The binder, an antibody Fv, covered a largely helical surface of a Bacillus phage gp6-like head-tail connector protein, made up of a mostly polar stretch in the middle of the chain and the nearby C-terminal segment. Structures and outcomes alike were computed, not measured, with the effect of each replacement inferred from modelling.

Target sequence: MLEEVKRYLRIDGDEEDQDIESFINTAKQDLIDAGVNENRLVTDLGKTAIKIIVGSLYDGEESKLSKTLLNIITKLKYCGEAP

Starting design: VH: DVQLQESGPSLVKPSQTLSLTCSVTGDSVTSGDWSWIRKFPGNRLEYMGYVTRDGVAFYNPSLKSRISITRDTSKNQYYLDLNSVTTEDTATYYCANFNGYYWGQGTLVTVSA VL: DIVLTQSPATLSVTPGNSVSLSCRASQSVEQLLHWYQQKSHESPRLLIKFATTLMSGIPSRFSGSGSGTDFTLSINSVETEDFGMYFCQQDYVHPFTFGGGTKLEIK

Backbone model:
Amino acid sequence: MLEEVKRYLRIDGDEEDQDIESFINTAKQDLIDAGVNENRLVTDLGKTAIKIIVGSLYDGEESKLSKTLLNIITKLKYCGEAP
Amino acid sequence: DVQLQESGPSLVKPSQTLSLTCSVTGDSVTSGDWSWIRKFPGNRLEYMGYVTRDGVAFYNPSLKSRISITRDTSKNQYYLDLNSVTTEDTATYYCANFNGYYWGQGTLVTVSA
Amino acid sequence: DIVLTQSPATLSVTPGNSVSLSCRASQSVEQLLHWYQQKSHESPRLLIKFATTLMSGIPSRFSGSGSGTDFTLSINSVETEDFGMYFCQQDYVHPFTFGGGTKLEIK
């Protein structure tokens, strides 16, 4: 996951690896706290959600509840079924 | 240390409702997602459905008109109700957490006149 | 519905030999394919999660491979305790489904 996030953020080198891993763990926990089952985090959609959240954390912003992120979270929570 | 245990009748007559209870210990029913799965004679497994920690239930479409999965948070239990049973509903019924880490022992329910 | 097709239906093996069990999905499930063992009169036991992750307490002779639609459970040097039913299961999309199972039996 670390290398995928680094590519997403266009980060070269290893200097920030511990910080990025911490952001990844925070993103996973945010999704779990929002009601996403941990099994969903390994999916392509789950990884996309993690990258979006890490990007916000990396830029020094709060985790954004953008319309895109909320839609992704909904799909993750209900395994593709609409509520 | 999570443990699950099924309870309910072992014999149900056709057209009646099959009602089972899963008692959860070692975790709160509101902290997990909880499933019902059954095994037919001949070793075929069917995922019947589950209830989320938010209390939202999802059912196999083959059972949707007959199945209900509910919970009682004060008793730390969740339930299966299967309406209008036939002999084809004879199976061993399991409760399990959604992720598959914890399973009950299973309970054989026979549907017979 | 995603159909999981397990082959062979029955696999006869002499203890000490190695075997591979196949599970094929009718459409991609990514890595959300899990392997269970079920012995007579027991509940299913999770062996492999996410196609390749060996669960704690499961002997290292078990391994899983594959992603998408084609998955394999391998048992290196089968032991007598390994005989029983093996099921694959997907939880990628509703309804969640099991494969038809492979019976591993003594030759």

Numbering is sequential along each chain. At the start, the heavy chain met target Asn37, Glu38, Lys77 and Tyr78, while the light chain mainly covered the stretch from Asn39 to Asp44. Each variant was made from, and compared with, the best design so far, the incumbent.

Combining heavy-chain Y50E and Y101W with light-chain L32F and H94W was predicted to hurt binding severely. Originally, heavy-chain Tyr50 grazed target Cys79 and Tyr101 hydrogen-bonded to Glu38, while light-chain Leu32 and His94 lay against Thr43 and Glu81. The variant could not be placed reliably on the target, so its contacts implicated no single replacement.

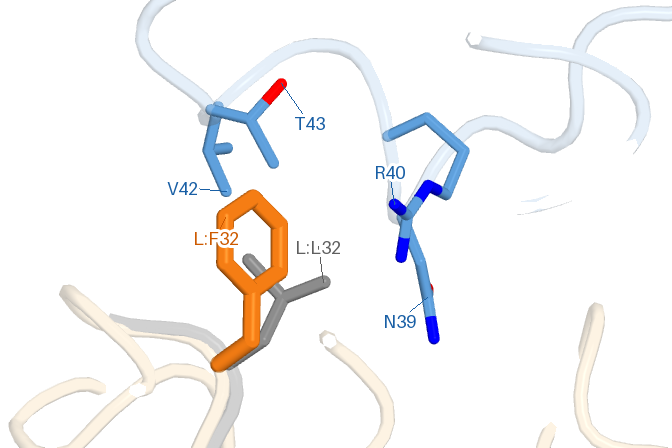
Light-chain L32F laid onto the earlier pose near target Val42 and Thr43, with the old side chain gray, the new one orange and target residues blue. Only one of the repeated predictions is pictured each time, with dashes for its possible hydrogen bonds; the description keeps to bonds found in a majority of the models.

Light-chain V93M, in CDR-L3, likely tied with the incumbent on predicted binding. Valine had only brushed target Cys79, and methionine brushed Cys79 and Gly80, suggesting that its extra length found little to fill. Light-chain His94 gained a backbone-to-backbone hydrogen bond with Cys79, but Val93 was retained.

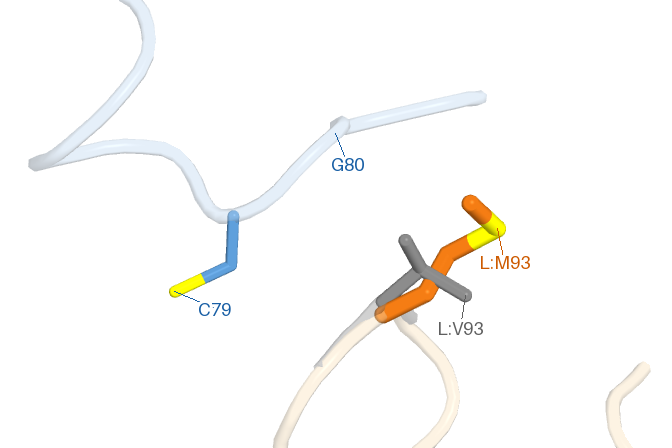
Light-chain V93M beside target Cys79 and Gly80.

Light-chain E30H, in CDR-L1, presumably made the binder inferior to the incumbent in modelled affinity. Glu30 had packed against target Thr43 and Asp44 and hydrogen-bonded to the Asp44 backbone, despite the like charges. Histidine held no consistent contact, and a new salt bridge from light-chain Asp91 to target Arg40 evidently did not compensate.

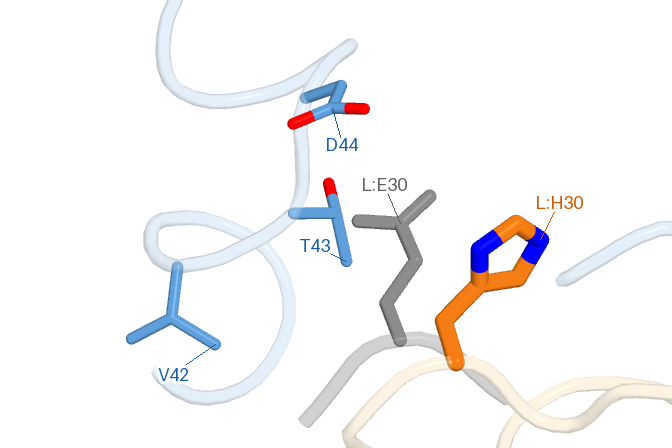
Light-chain E30H near target Thr43 and Asp44.

With heavy-chain F58A and Y101K and light-chain F50H and D91S, the computed bond with the target was weaker than in the incumbent. In the heavy chain, Ala58 gave up the packing on target Tyr78 and Glu81, and both Lys101 and the unchanged Asn99 lost hydrogen bonds to Glu38. In the light chain, His50 still covered Asn39 and Val42, while Ser91 kept the backbone bond to Arg40 but lost the bond to Asn39. Any of these losses could have contributed.

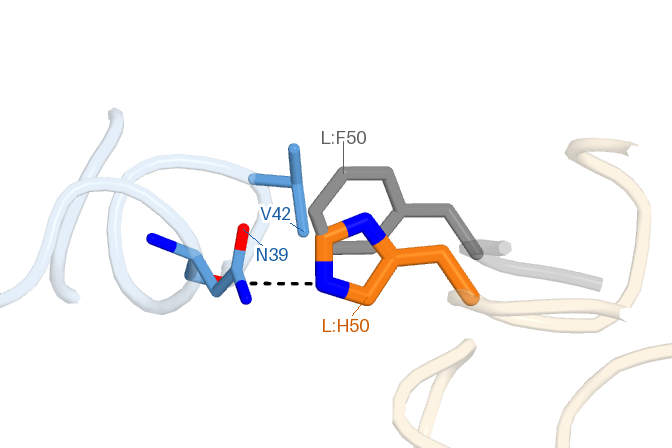
Light-chain F50H beside target Asn39 and Val42.

The heavy-chain F58M replacement, in CDR-H2, was predicted to help binding and was carried forward. Methionine packed against target Tyr78 and Glu81, as phenylalanine had. Heavy-chain Phe98 and light-chain His94 gained contacts with Cys79, while heavy-chain Tyr101 and light-chain Asp91 lost hydrogen bonds to Glu38 and Asn39. The flexible side chain may have let the interface resettle, though this mixed exchange did not clearly explain the gain.

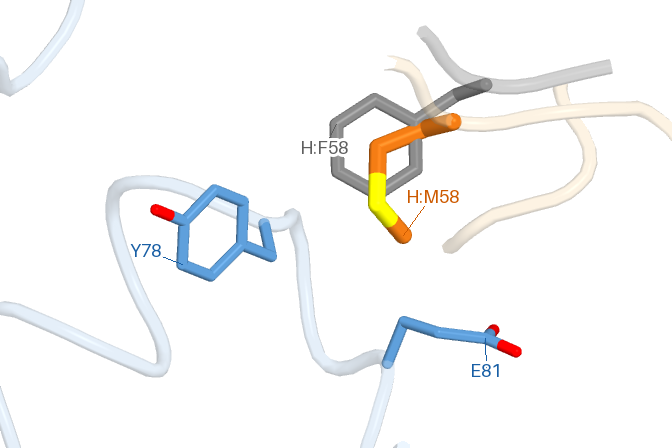
Heavy-chain F58M beside target Tyr78 and Glu81.

Against the incumbent, heavy-chain T52L likely won on predicted binding, and it too was kept. Both residues at this CDR-H2 position packed against target Tyr78, but the larger, nonpolar leucine plausibly suited the aromatic ring better. Light-chain Leu32 also gained packing on Val42, and light-chain Asp91 recovered its hydrogen bond to Asn39.

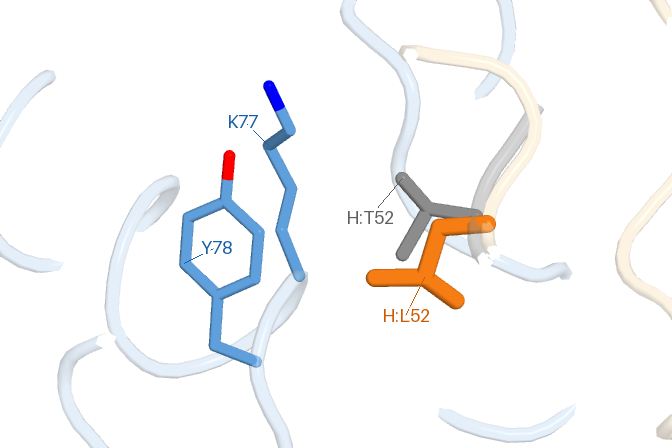
Heavy-chain T52L near target Lys77 and Tyr78.

Heavy-chain N99K, in CDR-H3, made the binder far inferior to the incumbent in expected affinity. Asn99 had hydrogen-bonded to target Asn37 and Asn39 and packed against the latter. Lysine traded these for a salt bridge with Glu38, and light-chain Leu32 lost its hold on Val42. A compact amide, able both to donate and to accept hydrogen bonds, apparently served this site better than a long, charged side chain.

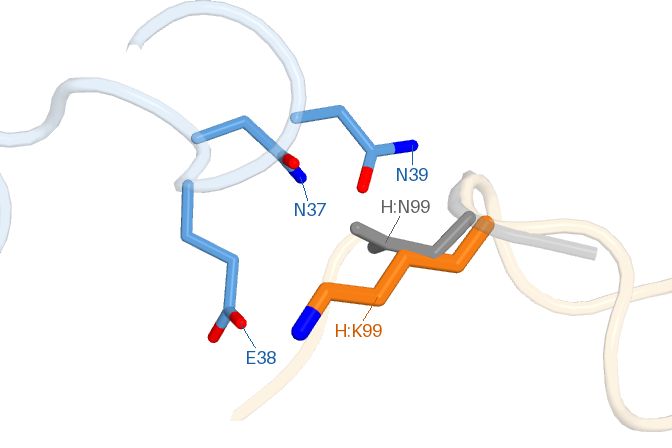
Heavy-chain N99K among target Asn37, Glu38 and Asn39.

In the light-chain E30N variant, the modelled bond with the target was much weaker than in the incumbent. Asparagine removed the like-charge pairing and hydrogen-bonded to target Asp44, but lacked glutamate's packing on Thr43 and Asp44. Together with E30H, this suggested that glutamate's reach and backbone hydrogen bond outweighed any repulsion.

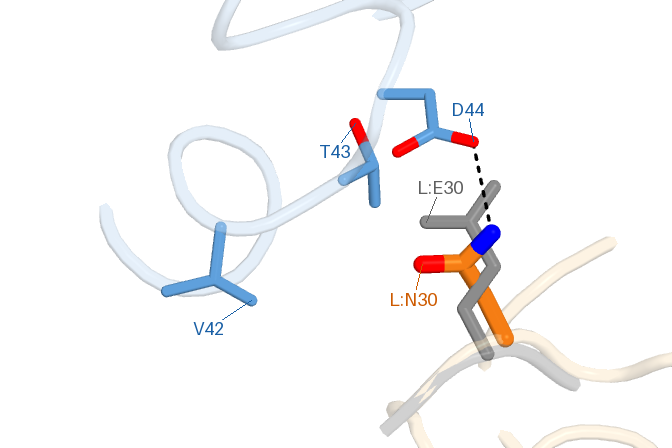
Light-chain E30N near target Thr43 and Asp44.

Heavy-chain G32N, M58F and F98Y together with light-chain H94K were predicted to help binding, and this variant became the incumbent. In the heavy chain, position 32 made no lasting contact before or after, the restored Phe58 packed on target Tyr78 without Glu81, and Tyr98 kept Asn37 but left Cys79. Light-chain Lys94 replaced histidine's Cys79 backbone bond and Glu81 packing with a hydrogen bond to the Tyr78 backbone and packing on Cys79. Heavy-chain Tyr101 also re-engaged Glu38. This comparison could not divide the credit among the replacements.

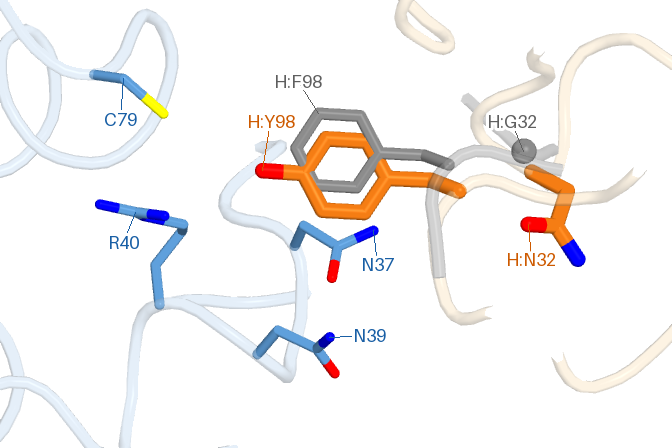
Heavy-chain F98Y and G32N near target Asn37, Asn39, Arg40 and Cys79.

Light-chain L32F on its own likely lost heavily to the incumbent on predicted binding. Leu32, in CDR-L1, had packed against target Val42 and Thr43, whereas the phenylalanine variant yielded no dependable pose. The rigid ring was probably too bulky for this site, which might also account for the result of the first variant.

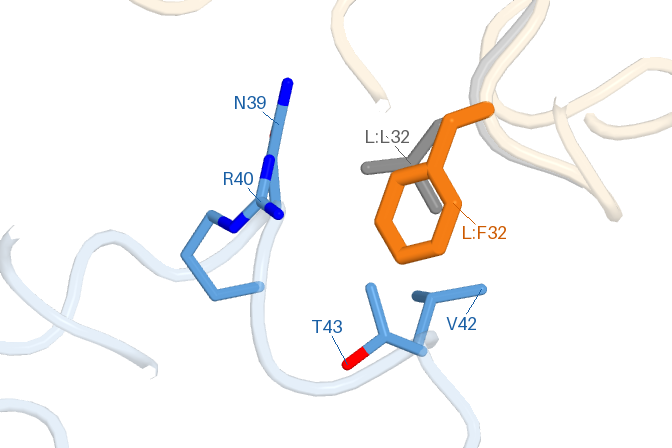
Light-chain L32F laid onto the earlier pose near target Val42 and Thr43.

Heavy-chain R53S and V56W with light-chain L32A and F50H left the binder far inferior to the incumbent in computed affinity. In the heavy chain, Ser53 lost arginine's faint contact with target Ile32 and Asn37, and Trp56 covered Tyr78 and Pro83 as valine had. In the light chain, Ala32 merely grazed Val42 and left Thr43, while His50 kept its packing and added a hydrogen bond to Asn39. The pose shifted, and heavy-chain Asn99 no longer packed on Asn39. Underfilling at light-chain position 32 was one possible cause, but it was not isolated.

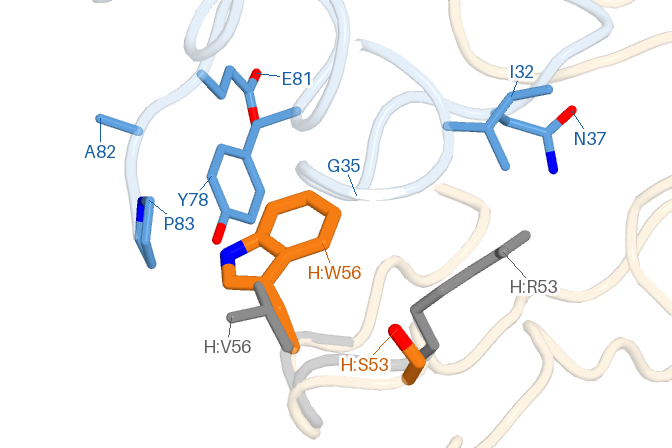
Heavy-chain V56W and R53S near target Ile32, Asn37, Tyr78 and Pro83.

With heavy-chain F58H, the predicted bond with the target was weaker than in the incumbent. Histidine still lay against target Tyr78, but heavy-chain Leu52, Asp54 and Val56 all lost their contacts with that residue. New contacts from light-chain Lys94, including a salt bridge with Glu81, did not offset this. The more polar ring may have unsettled the CDR-H2 cluster around Tyr78.

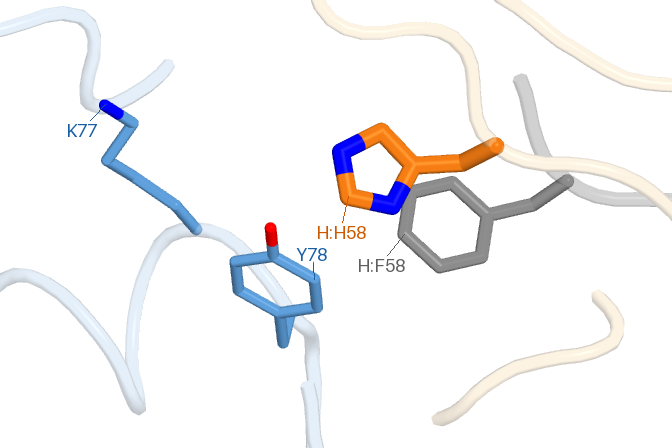
Heavy-chain F58H near target Lys77 and Tyr78.

The heavy-chain Y98F replacement, in CDR-H3, was predicted to hurt binding. Both rings packed against target Asn37, so the contacts did not explain the difference. The reversion nevertheless isolated the hydroxyl group as useful in this background, implying that F98Y had contributed to the earlier combined gain.

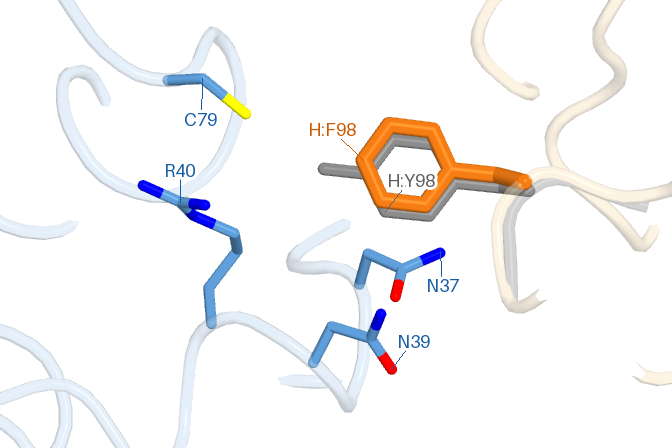
Heavy-chain Y98F near target Asn37 and Cys79.

Against the incumbent, heavy-chain L52W likely lost by a wide margin on modelled binding. Leucine had packed only on target Tyr78, whereas tryptophan also reached Asn37 and Lys77 and hydrogen-bonded to the Lys77 backbone. Meanwhile, the packing of heavy-chain Asn99 moved from Asn39 to Glu38. Despite its added contacts, the indole may have overfilled the site and displaced CDR-H3.

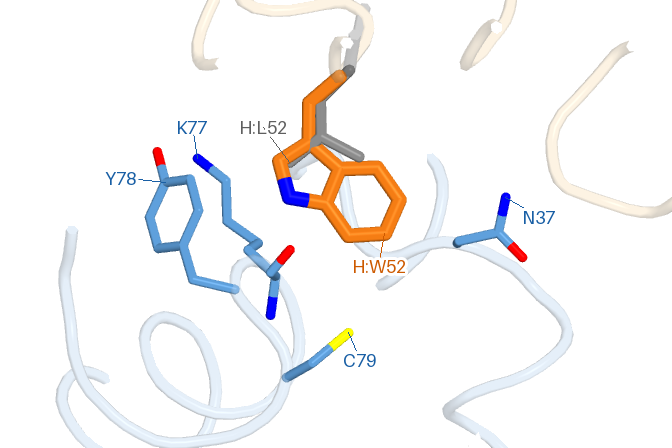
Heavy-chain L52W among target Asn37, Lys77 and Tyr78.

Light-chain Y92L, in CDR-L3, presumably left the binder on par with the incumbent in predicted affinity. Leucine preserved both the packing on target Thr43 and the backbone hydrogen bond to Arg40, which needs no particular side chain. Light-chain Lys49 gained a bond to Asn39, while heavy-chain Phe58 and light-chain Glu30 lost packing on Tyr78 and Thr43, respectively. Tyr92 was retained.

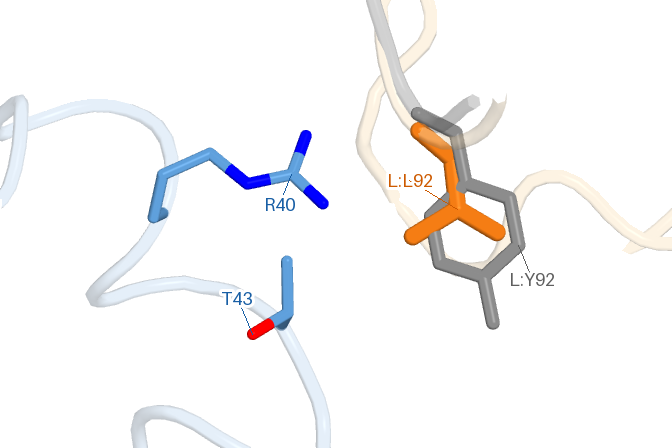
Light-chain Y92L beside target Arg40 and Thr43.

With heavy-chain F58Y, N99G and Y101E and light-chain K94N, the computed bond with the target was weaker than in the incumbent. In the heavy chain, Gly99 lost the hydrogen bonds to target Asn37 and Asn39, and Glu101 lost contact with the similarly charged Glu38. Tyr58 extended its packing to Lys77, and Tyr50 bonded to the Lys77 and Tyr78 backbone, but Leu52, Asp54 and Val56 released Tyr78. Light-chain Asn94 exchanged lysine's contacts for a backbone bond with Cys79. The individual effects could not be separated.

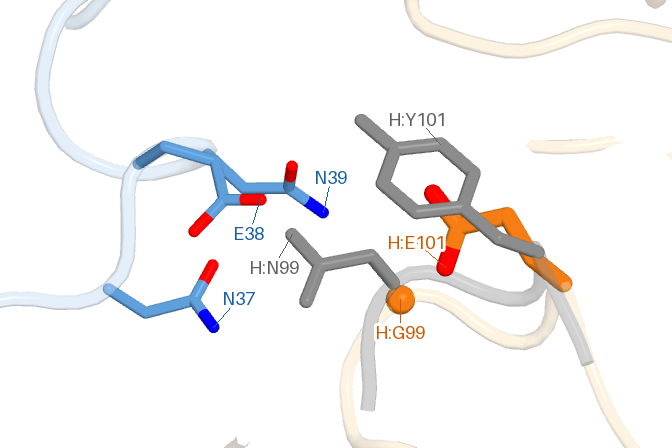
Heavy-chain N99G and Y101E near target Asn37, Glu38 and Asn39.

The best design overall carried heavy-chain G32N, T52L and F98Y and light-chain H94K, with heavy-chain position 58 back at phenylalanine. Its interface was modelled with confidence, and it was predicted to bind far better than the starting design.

Final design: VH: DVQLQESGPSLVKPSQTLSLTCSVTGDSVTSNDWSWIRKFPGNRLEYMGYVLRDGVAFYNPSLKSRISITRDTSKNQYYLDLNSVTTEDTATYYCANYNGYYWGQGTLVTVSA VL: DIVLTQSPATLSVTPGNSVSLSCRASQSVEQLLHWYQQKSHESPRLLIKFATTLMSGIPSRFSGSGSGTDFTLSINSVETEDFGMYFCQQDYVKPFTFGGGTKLEIK

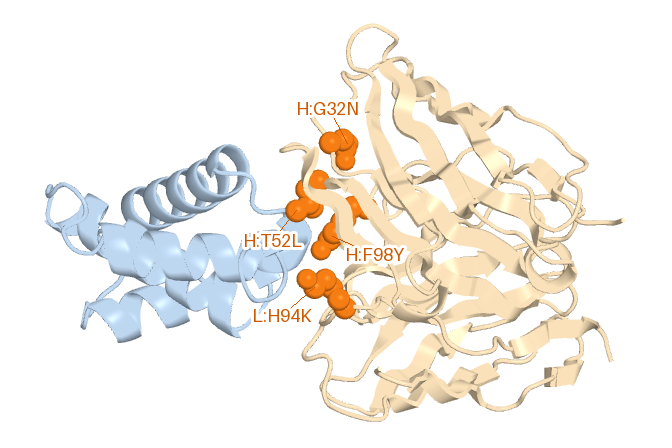
The whole final complex, with the target pale blue, the binder pale orange and side chains that differ from the start shown as orange spheres.

Around target Tyr78, the predictions favored a moderately sized nonpolar cluster from the heavy chain: Leu52, Val56 and phenylalanine or methionine at 58, with Asp54 bridging to Lys77. Target Asn37 to Asn39 suited hydrogen-bonding partners, namely heavy-chain Asp33, Asn99 and Tyr101 and light-chain Asp91, with tyrosine preferred at heavy-chain 98. Along target Val42 to Asp44, the predictions favored light-chain Leu32 and Glu30, while positions 92 and 93 tolerated the nonpolar alternatives tried. They disfavored large rings at heavy-chain 52 and light-chain 32, histidine at heavy-chain 58, lysine at heavy-chain 99, and giving up light-chain Glu30 to relieve an apparent charge conflict. An added salt bridge generally did not repay the loss of close packing and established hydrogen bonds.